Scientist: The target is a bacterial DUF7662 domain-containing protein: MAKYAPLHEHLKSQIKVEIVMDFGEIEKIIGSKLPPSARKYSAWWAKGEAGQHVQKRAWLDAGYIVENFDIIRQRVTFQRRRS

The starting antibody Fv, numbered sequentially along each chain, is: VH: QVQLQQSDAELVKPGASVKISCKASGYTSTKVYYHWAKQKPEQGLEWIGYIYPEDGETKYNEKFKGKATLTADKSSSTAYMQLNSLTSEDSAVYFCKRGNLLHWGQGTTLTVSS VL: DIQMTQSPASLSVSVGETVTITCRASENINGILAWYQQKQGKSPQLLVYAADDLLDGVPSRFSGSGSGTQYSLKINSLQSEDFGSYYCQHNEDNLLTFGGGTRLEIK

The predicted pose of the binder on its target:
Amino acid sequence: MAKYAPLHEHLKSQIKVEIVMDFGEIEKIIGSKLPPSARKYSAWWAKGEAGQHVQKRAWLDAGYIVENFDIIRQRVTFQRRRS
Amino acid sequence: QVQLQQSDAELVKPGASVKISCKASGYTSTKVYYHWAKQKPEQGLEWIGYIYPEDGETKYNEKFKGKATLTADKSSSTAYMQLNSLTSEDSAVYFCKRGNLLHWGQGTTLTVSS
Amino acid sequence: DIQMTQSPASLSVSVGETVTITCRASENINGILAWYQQKQGKSPQLLVYAADDLLDGVPSRFSGSGSGTQYSLKINSLQSEDFGSYYCQHNEDNLLTFGGGTRLEIK
């Protein structure tokens, strides 16, 4: 989670139940580029890469799931997983 | 929490049109897709289409092109579906769904009766 | 267009039994599959997303599995509140596809 720890802290600090973020906003927060698969495949956001699924833990452990991946608009929607 | 409230049940005659509403409450963004689905009694869910309120983009299931028209009012956080040239085959419960996973409206029952 | 084939269409089972409901996609959907429960007269409620991620508050007797074109929802030790209809859903570029549904009835 080291690369995505800033995203985790950002999401953890939020009180909103719904957070829409452009990929560029995420890259600014993490201080580096998203990998090509994050920009091409919704599976990257829904299921992590093999092993620890490190990127997925950034939002799941902050209490969010990815509700929507939008390749054309270059954004994702995080939704609070608890009511 | 995001909650979706749909308009009341409708009883209409064949050939009429209806407009069903779906109002989102809570903090809501215009950058979220609103979907509509049809469910006839004791049958499955059929996807009708979506609208993206930010820019008004719509996509329709080919089966519903010409039958359904989707619009949205960004200022009121309300999505609309108009159904035209109604027949008994249009009698169903219609759901709105905000986003791809979590939020469904309560459904609107449409009865088309001669 | 991706088609989702859900089976069985209905089951008649008793409380305490274990059931498995399946969805087959016409092509690889890479785990982008959700499972919904719908009680009579109600809207669908999310149980599982991303094939195997259980939504918070859903009982652990529910589990999702699968990859590629084949996915399953398993309900261990059925409870009386589990009877109703179940649907899988895939989304691709925000186009939704539902499975045909499974009606789960008390025997």

Colleague: However plausible, all the structures and binding effects here are computed, not measured.

Scientist: What happens in the first trial, heavy-chain L101K with light-chain D53H?

Colleague: Predicted affinity falls sharply, so the start remains the parent, the design on which new swaps are made. Heavy-chain Leu101 rests against target Glu67 and shares a backbone hydrogen bond with it, while light-chain Asp53 pairs with target Lys56. The variant cannot be placed reliably, so neither swap can be singled out.

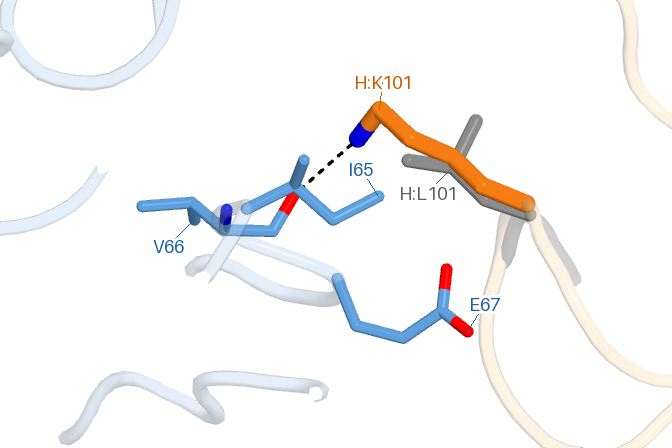
Heavy-chain L101K near target Ile65 and Glu67, with the old side chain gray, the new one orange and target residues blue. These views use one predicted model apiece and draw its polar contacts as dashes; the discussion ignores those that don't recur across predictions.

Scientist: How about heavy-chain G99K and light-chain N94F, one in each CDR3?

Colleague: That scores far below the parent. Heavy-chain Gly99 only grazes target Glu67, as light-chain Asn94 does target Asn68 to Asp70. Larger side chains may not fit, but the new binding mode is too uncertain to tell.

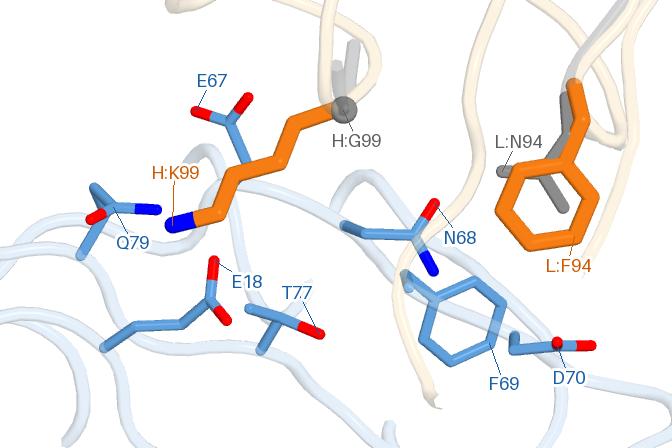
Light-chain N94F and heavy-chain G99K on the parent's pose, near target Glu67 to Asp70.

Scientist: And heavy-chain S29G with light-chain I32V and Y49A?

Colleague: This is predicted to bind more tightly and becomes the parent. Light-chain Val32 keeps target Ala43 but gives up Ser42, light-chain Ala49 hardly reaches target Ile65, and heavy-chain Gly29 has no lasting contact. Meanwhile, light-chain Asn30 settles against target Ala43, and heavy-chain His103 hydrogen-bonds to target Gln79. Smaller side chains may let the antibody seat differently, though no single swap can be credited.

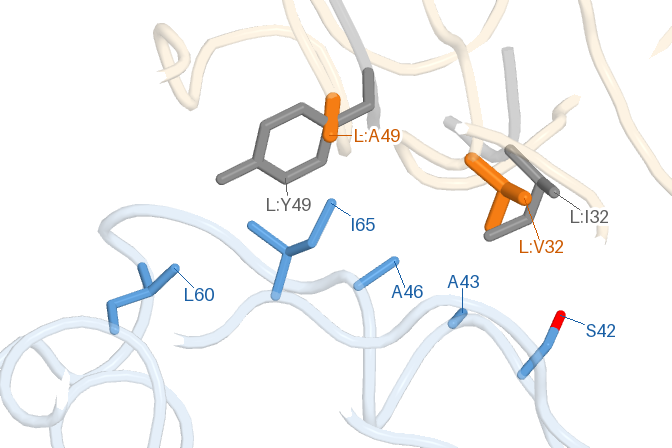
Light-chain I32V and Y49A beside target Ser42, Ala43 and Ile65.

Scientist: What do heavy-chain L102F and light-chain N94Q do in the CDR3 loops?

Colleague: The modelled interface improves, and both are kept. Heavy-chain Phe102 loses leucine's backbone hydrogen bond to target Glu67 but lies against Ile65 and Arg81 as well as Gln79, a surface that plausibly suits a broad ring. Light-chain Gln94, one methylene longer than asparagine, turns a glancing contact into hydrogen bonds with target Asn68 and the Phe69 backbone. Either could account for the gain.

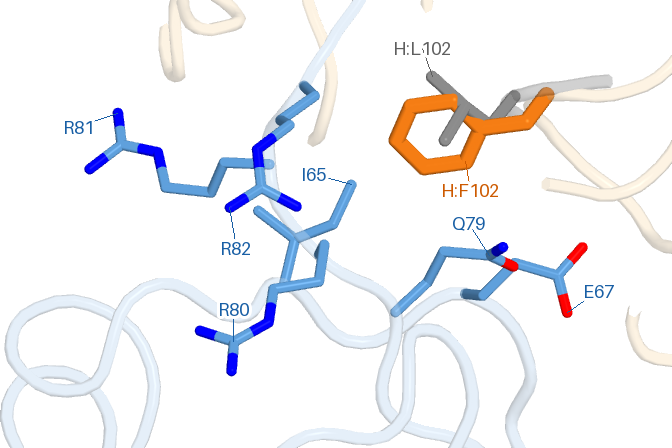
Heavy-chain L102F among target Ile65, Gln79 and Arg81.

Scientist: What about heavy-chain K31A in CDR-H1 and N100L in CDR-H3?

Colleague: The pair underperforms in silico and is dropped. Heavy-chain Ala31 removes a positive charge near target Arg75, but also most of lysine's packing against Val20 and Arg75. Heavy-chain Leu100 touches target Asn68 without asparagine's hydrogen bond to it. These losses may outweigh any relief from repulsion.

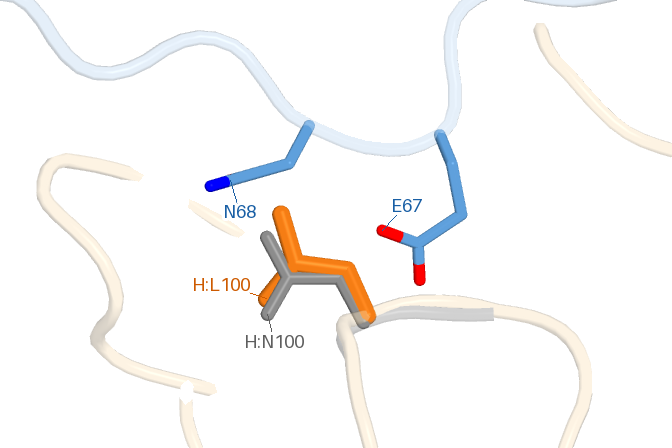
Heavy-chain N100L beside target Glu67 and Asn68.

Scientist: And heavy-chain Y33P with L101Y?

Colleague: It is predicted to bind more weakly, so the parent stays. Heavy-chain Tyr33, in CDR-H1, hydrogen-bonds to target Asp70 and Arg73; proline has no hydroxyl and sits against target Asn68 instead. Heavy-chain Tyr101 keeps leucine's contacts with target Glu67, which makes the proline the likelier cause.

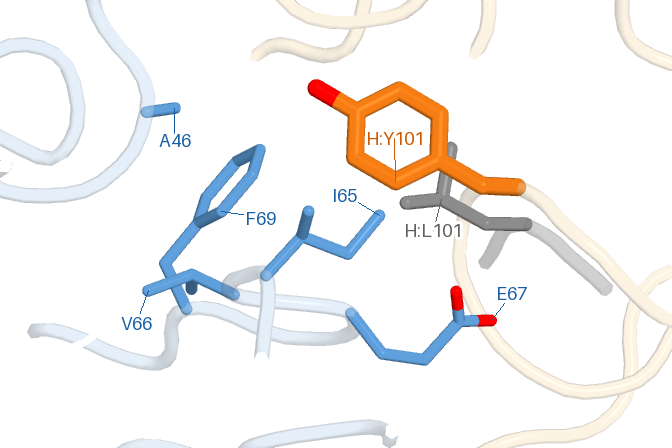
Heavy-chain L101Y near target Ala46, Glu67 and Phe69.

Scientist: How does the trial of heavy-chain Y27K and light-chain A49R go?

Colleague: Predicted affinity rises, giving a new parent. Alanine at light-chain framework position 49 scarcely reaches target Ile65. Arginine is long enough to lie against it and hydrogen-bond to the target's Lys47 backbone, despite the like charge of Arg81 nearby. Heavy-chain Lys27 makes no stable contact, so the arginine probably matters more, though it is not tested alone.

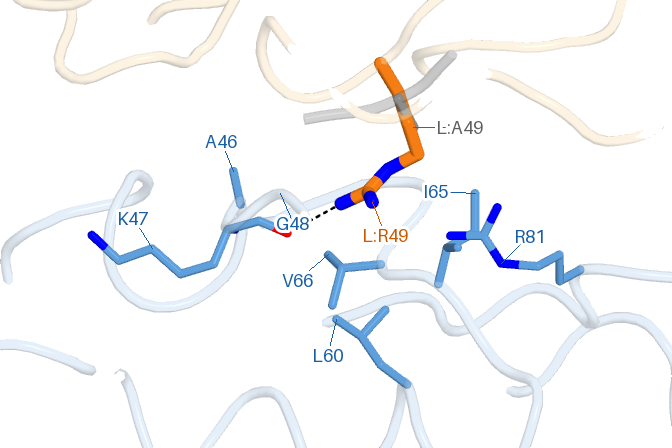
Light-chain A49R with target Lys47, Ile65 and Arg81.

Scientist: What comes of heavy-chain G99H with light-chain N91F?

Colleague: The modelled interface deteriorates badly, and neither is kept. Heavy-chain His99 gains a hydrogen bond to target Glu18, but neighbouring heavy-chain Asn100 loses its packing against target Glu67 and Asn68. In CDR-L3, light-chain Phe91 forfeits asparagine's hydrogen bond to target Asn68 and its contact with Phe69. The new contacts apparently do not repay those lost.

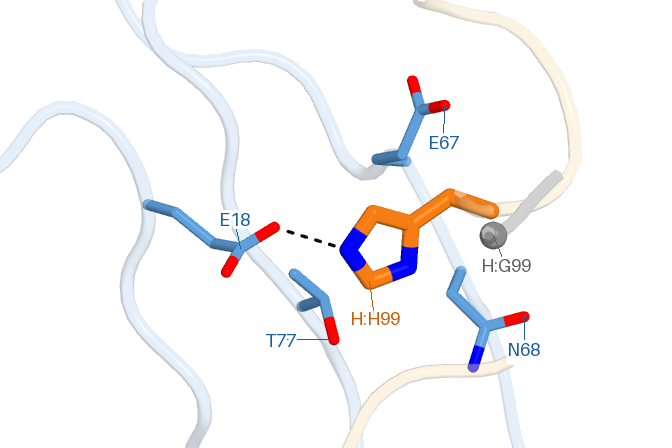
Heavy-chain G99H among target Glu18, Glu67 and Thr77.

Scientist: In the CDR2 loops, what about heavy-chain Y52K and light-chain D56Y?

Colleague: They score far below the parent, which stands. Heavy-chain Tyr52 contacts target Arg73 and Arg75, where lysine could be repelled. Light-chain Asp56 forms a salt bridge with target Arg81 that tyrosine cannot make. Both explanations are inferences, since the variant has no dependable pose.

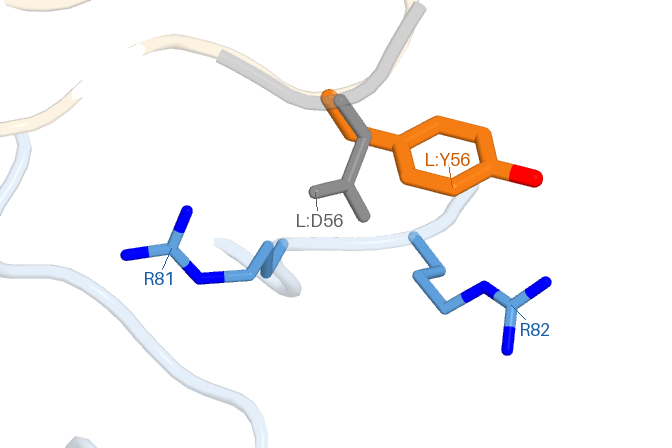
Light-chain D56Y on the parent's pose, beside target Arg81 and Arg82.

Scientist: And heavy-chain K31P with Y33L?

Colleague: Predicted affinity drops steeply, and both are discarded. No trustworthy complex emerges. Leucine cannot reproduce heavy-chain Tyr33's hydrogen bonds to target Asp70 and Arg73, and proline may distort CDR-H1 while sacrificing lysine's packing against target Val20.

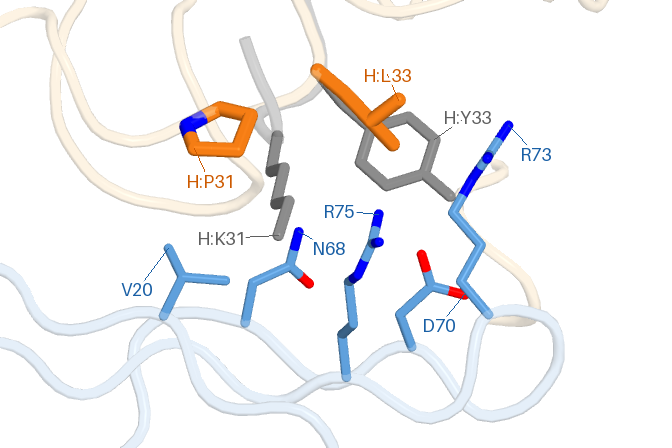
Heavy-chain K31P and Y33L on the parent's pose, near target Val20, Asp70 and Arg73.

Scientist: How do heavy-chain G99N and N100T fare?

Colleague: They underperform severely in silico, leaving the parent in place. Heavy-chain Asn100 fits against target Glu67 and Asn68 and hydrogen-bonds to the Glu67 backbone. Losing a flexible glycine and adding a branched threonine might disturb that fit, although the variant's placement is unresolved.

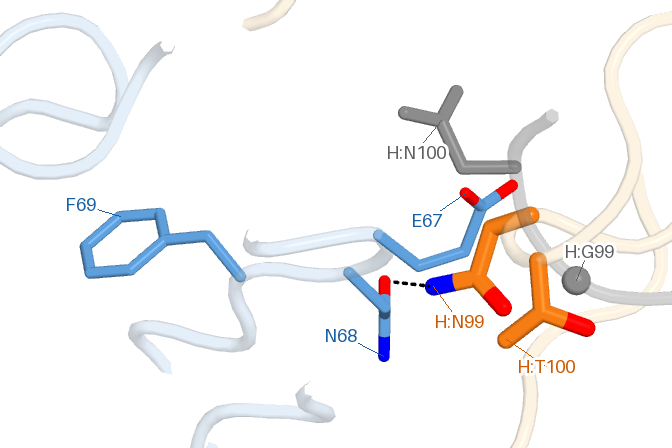
Heavy-chain N100T and G99N beside target Glu67, Asn68 and Phe69.

Scientist: What about heavy-chain N100E with light-chain V32D and N91E?

Colleague: This is predicted to bind far more weakly and is set aside. The three parent residues together cover target Ala43, Glu67, Asn68 and Phe69. The model cannot settle on a pose, but burying carboxylates beside nonpolar groups and a glutamate is likely to be costly.

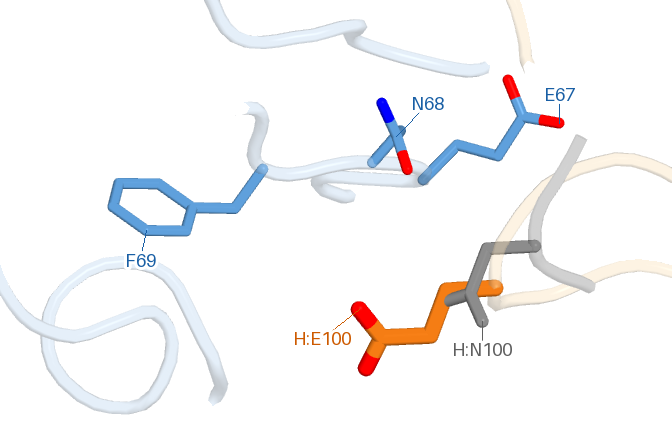
Heavy-chain N100E near target Glu67, Asn68 and Phe69.

Scientist: And two isoleucines, heavy-chain Y33I and L101I?

Colleague: The parent scores far above this variant and is retained. Isoleucine lacks the hydroxyl that heavy-chain Tyr33 offers target Asp70 and Arg73, and its branching might upset heavy-chain Leu101's fit against target Glu67. With no reliable structure, those effects remain conjecture.

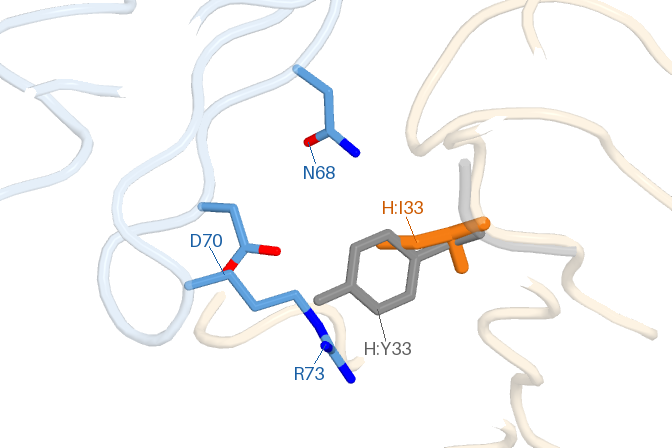
Heavy-chain Y33I on the parent's pose, with target Asn68, Asp70 and Arg73.

Scientist: What does the trial of heavy-chain G99D and light-chain G31E show?

Colleague: A large fall in predicted affinity, so neither carries forward. In CDR-L1, light-chain Glu31 gains a salt bridge to target Lys47, where glycine only brushes Ala46. However, heavy-chain Asp99 finds no steady partner, the antibody shifts, and heavy-chain Lys31 loses target Val20 and Arg75. An acid near target Glu67 may contribute to that displacement.

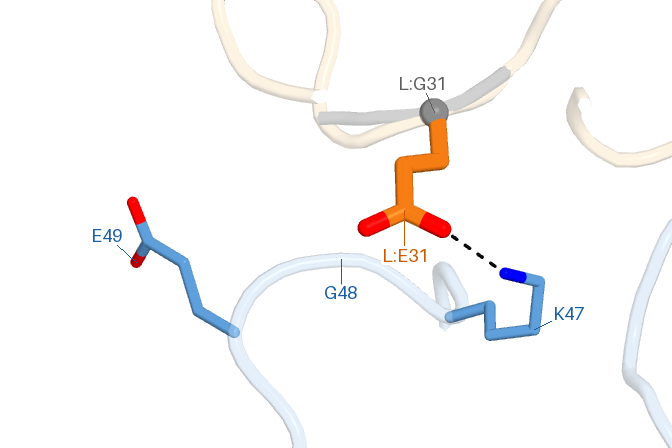
Light-chain G31E near target Lys47 and Gly48, with the parent laid onto the variant's pose.

Scientist: How about light-chain V32Y and D52H?

Colleague: They underperform heavily in silico and are dropped. Light-chain Val32 nestles against target Ala43 and Phe69, where tyrosine may be too bulky, and light-chain Asp52 hydrogen-bonds to the target's Glu49 backbone. The prediction is too uncertain to show what replaces those contacts.

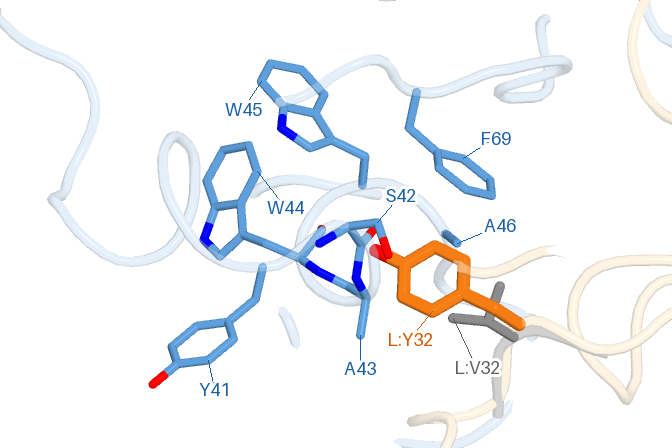
Light-chain V32Y on the parent's pose, near target Ala43, Ala46 and Phe69.

Scientist: And heavy-chain Y33D with N100G?

Colleague: Binding is predicted to be much weaker, so the parent holds. Aspartate might attract target Arg73, but it would also face Asp70, and glycine removes the side chain lying against target Glu67 and Asn68. No convincing pose is available to check either idea.

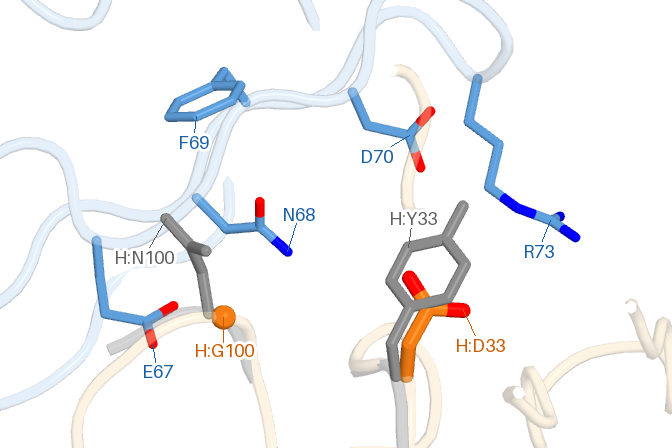
Heavy-chain Y33D and N100G on the parent's pose, near target Glu67, Asp70 and Arg73.

Scientist: What happens with light-chain V32I, R49Y and Q94P?

Colleague: The modelled interface deteriorates greatly, and none is kept. Light-chain Ile32 holds target Ala43 but loses Phe69. Light-chain Tyr49 still meets target Ile65, without arginine's bond to the Lys47 backbone. Light-chain Pro94 loses glutamine's bonds to target Asn68 and Phe69. The missing hydrogen bonds plausibly explain much of the decline.

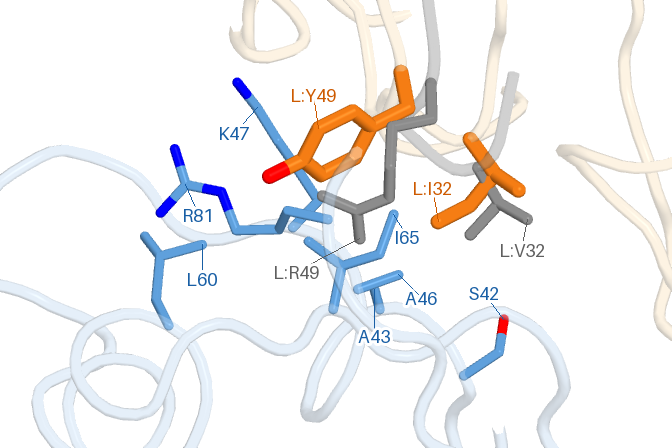
Light-chain R49Y and V32I with target Ala43, Lys47 and Ile65.

Scientist: And heavy-chain F102L with light-chain R49Y and E92L?

Colleague: That scores far below the parent and is discarded. Heavy-chain Leu102 still touches target Ile65 and Gln79, while light-chain position 92 has no persistent contact either way. Light-chain Tyr49 again lacks the bond to target Lys47. The pose also moves, and heavy-chain Asn100 loses its packing against target Glu67 and Asn68, so the cost may spread beyond the swapped sites.

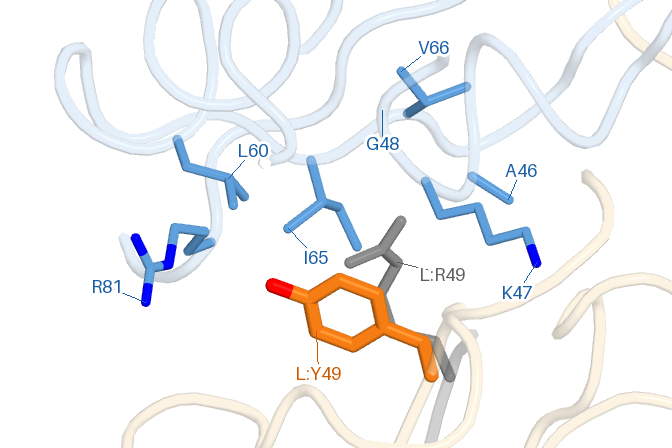
Light-chain R49Y beside target Lys47, Ile65 and Arg81.

Scientist: Which design is best overall?

Colleague: The one carrying heavy-chain Y27K, S29G and L102F with light-chain I32V, Y49R (by way of alanine) and N94Q. It scores far above the start, with a confidently predicted interface.

Its sequence is: VH: QVQLQQSDAELVKPGASVKISCKASGKTGTKVYYHWAKQKPEQGLEWIGYIYPEDGETKYNEKFKGKATLTADKSSSTAYMQLNSLTSEDSAVYFCKRGNLFHWGQGTTLTVSS VL: DIQMTQSPASLSVSVGETVTITCRASENINGVLAWYQQKQGKSPQLLVRAADDLLDGVPSRFSGSGSGTQYSLKINSLQSEDFGSYYCQHNEDQLLTFGGGTRLEIK

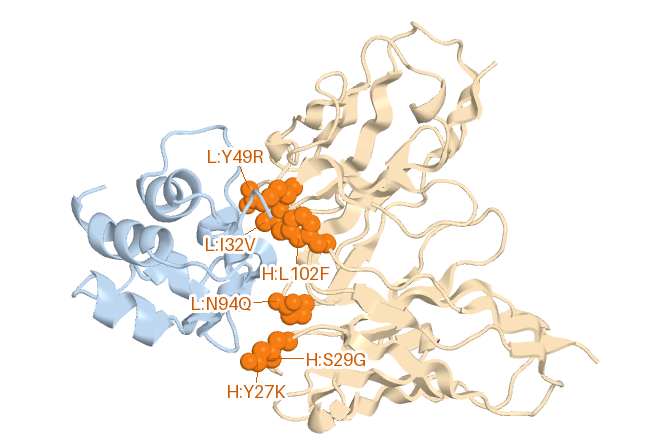
The final complex, with the target pale blue, the binder pale orange and side chains that differ from the start as orange spheres.

Scientist: So what does this target want from a binder?

Colleague: The predictions favor a close, hydrogen-bonded fit along the target strand from Ile65 to Asp70. That means neutral amides at heavy-chain Asn100 and light-chain Asn91 and Gln94, the ring and hydroxyl of heavy-chain Tyr33, and nonpolar packing from heavy-chain Leu101 and aromatic Phe102. Alongside, they favor a compact light-chain Val32 and a long hydrogen-bond donor, light-chain Arg49, reaching the target's Lys47 backbone.

Around that core, the favored design keeps complementary charges: heavy-chain Glu54, Asp55 and Glu57 facing target Arg73 and Arg75, heavy-chain Arg98 facing target Glu18, and light-chain Asp53 and Asp56 facing target Arg81. Heavy-chain Lys31 and Tyr52 add packing.

The predictions argue against enlarging heavy-chain Gly99, replacing heavy-chain Tyr33 or Asn100, crowding light-chain position 32, or adding acids along the target's Glu67 to Asp70. Every trial combines swaps, so each single-position preference remains an inference.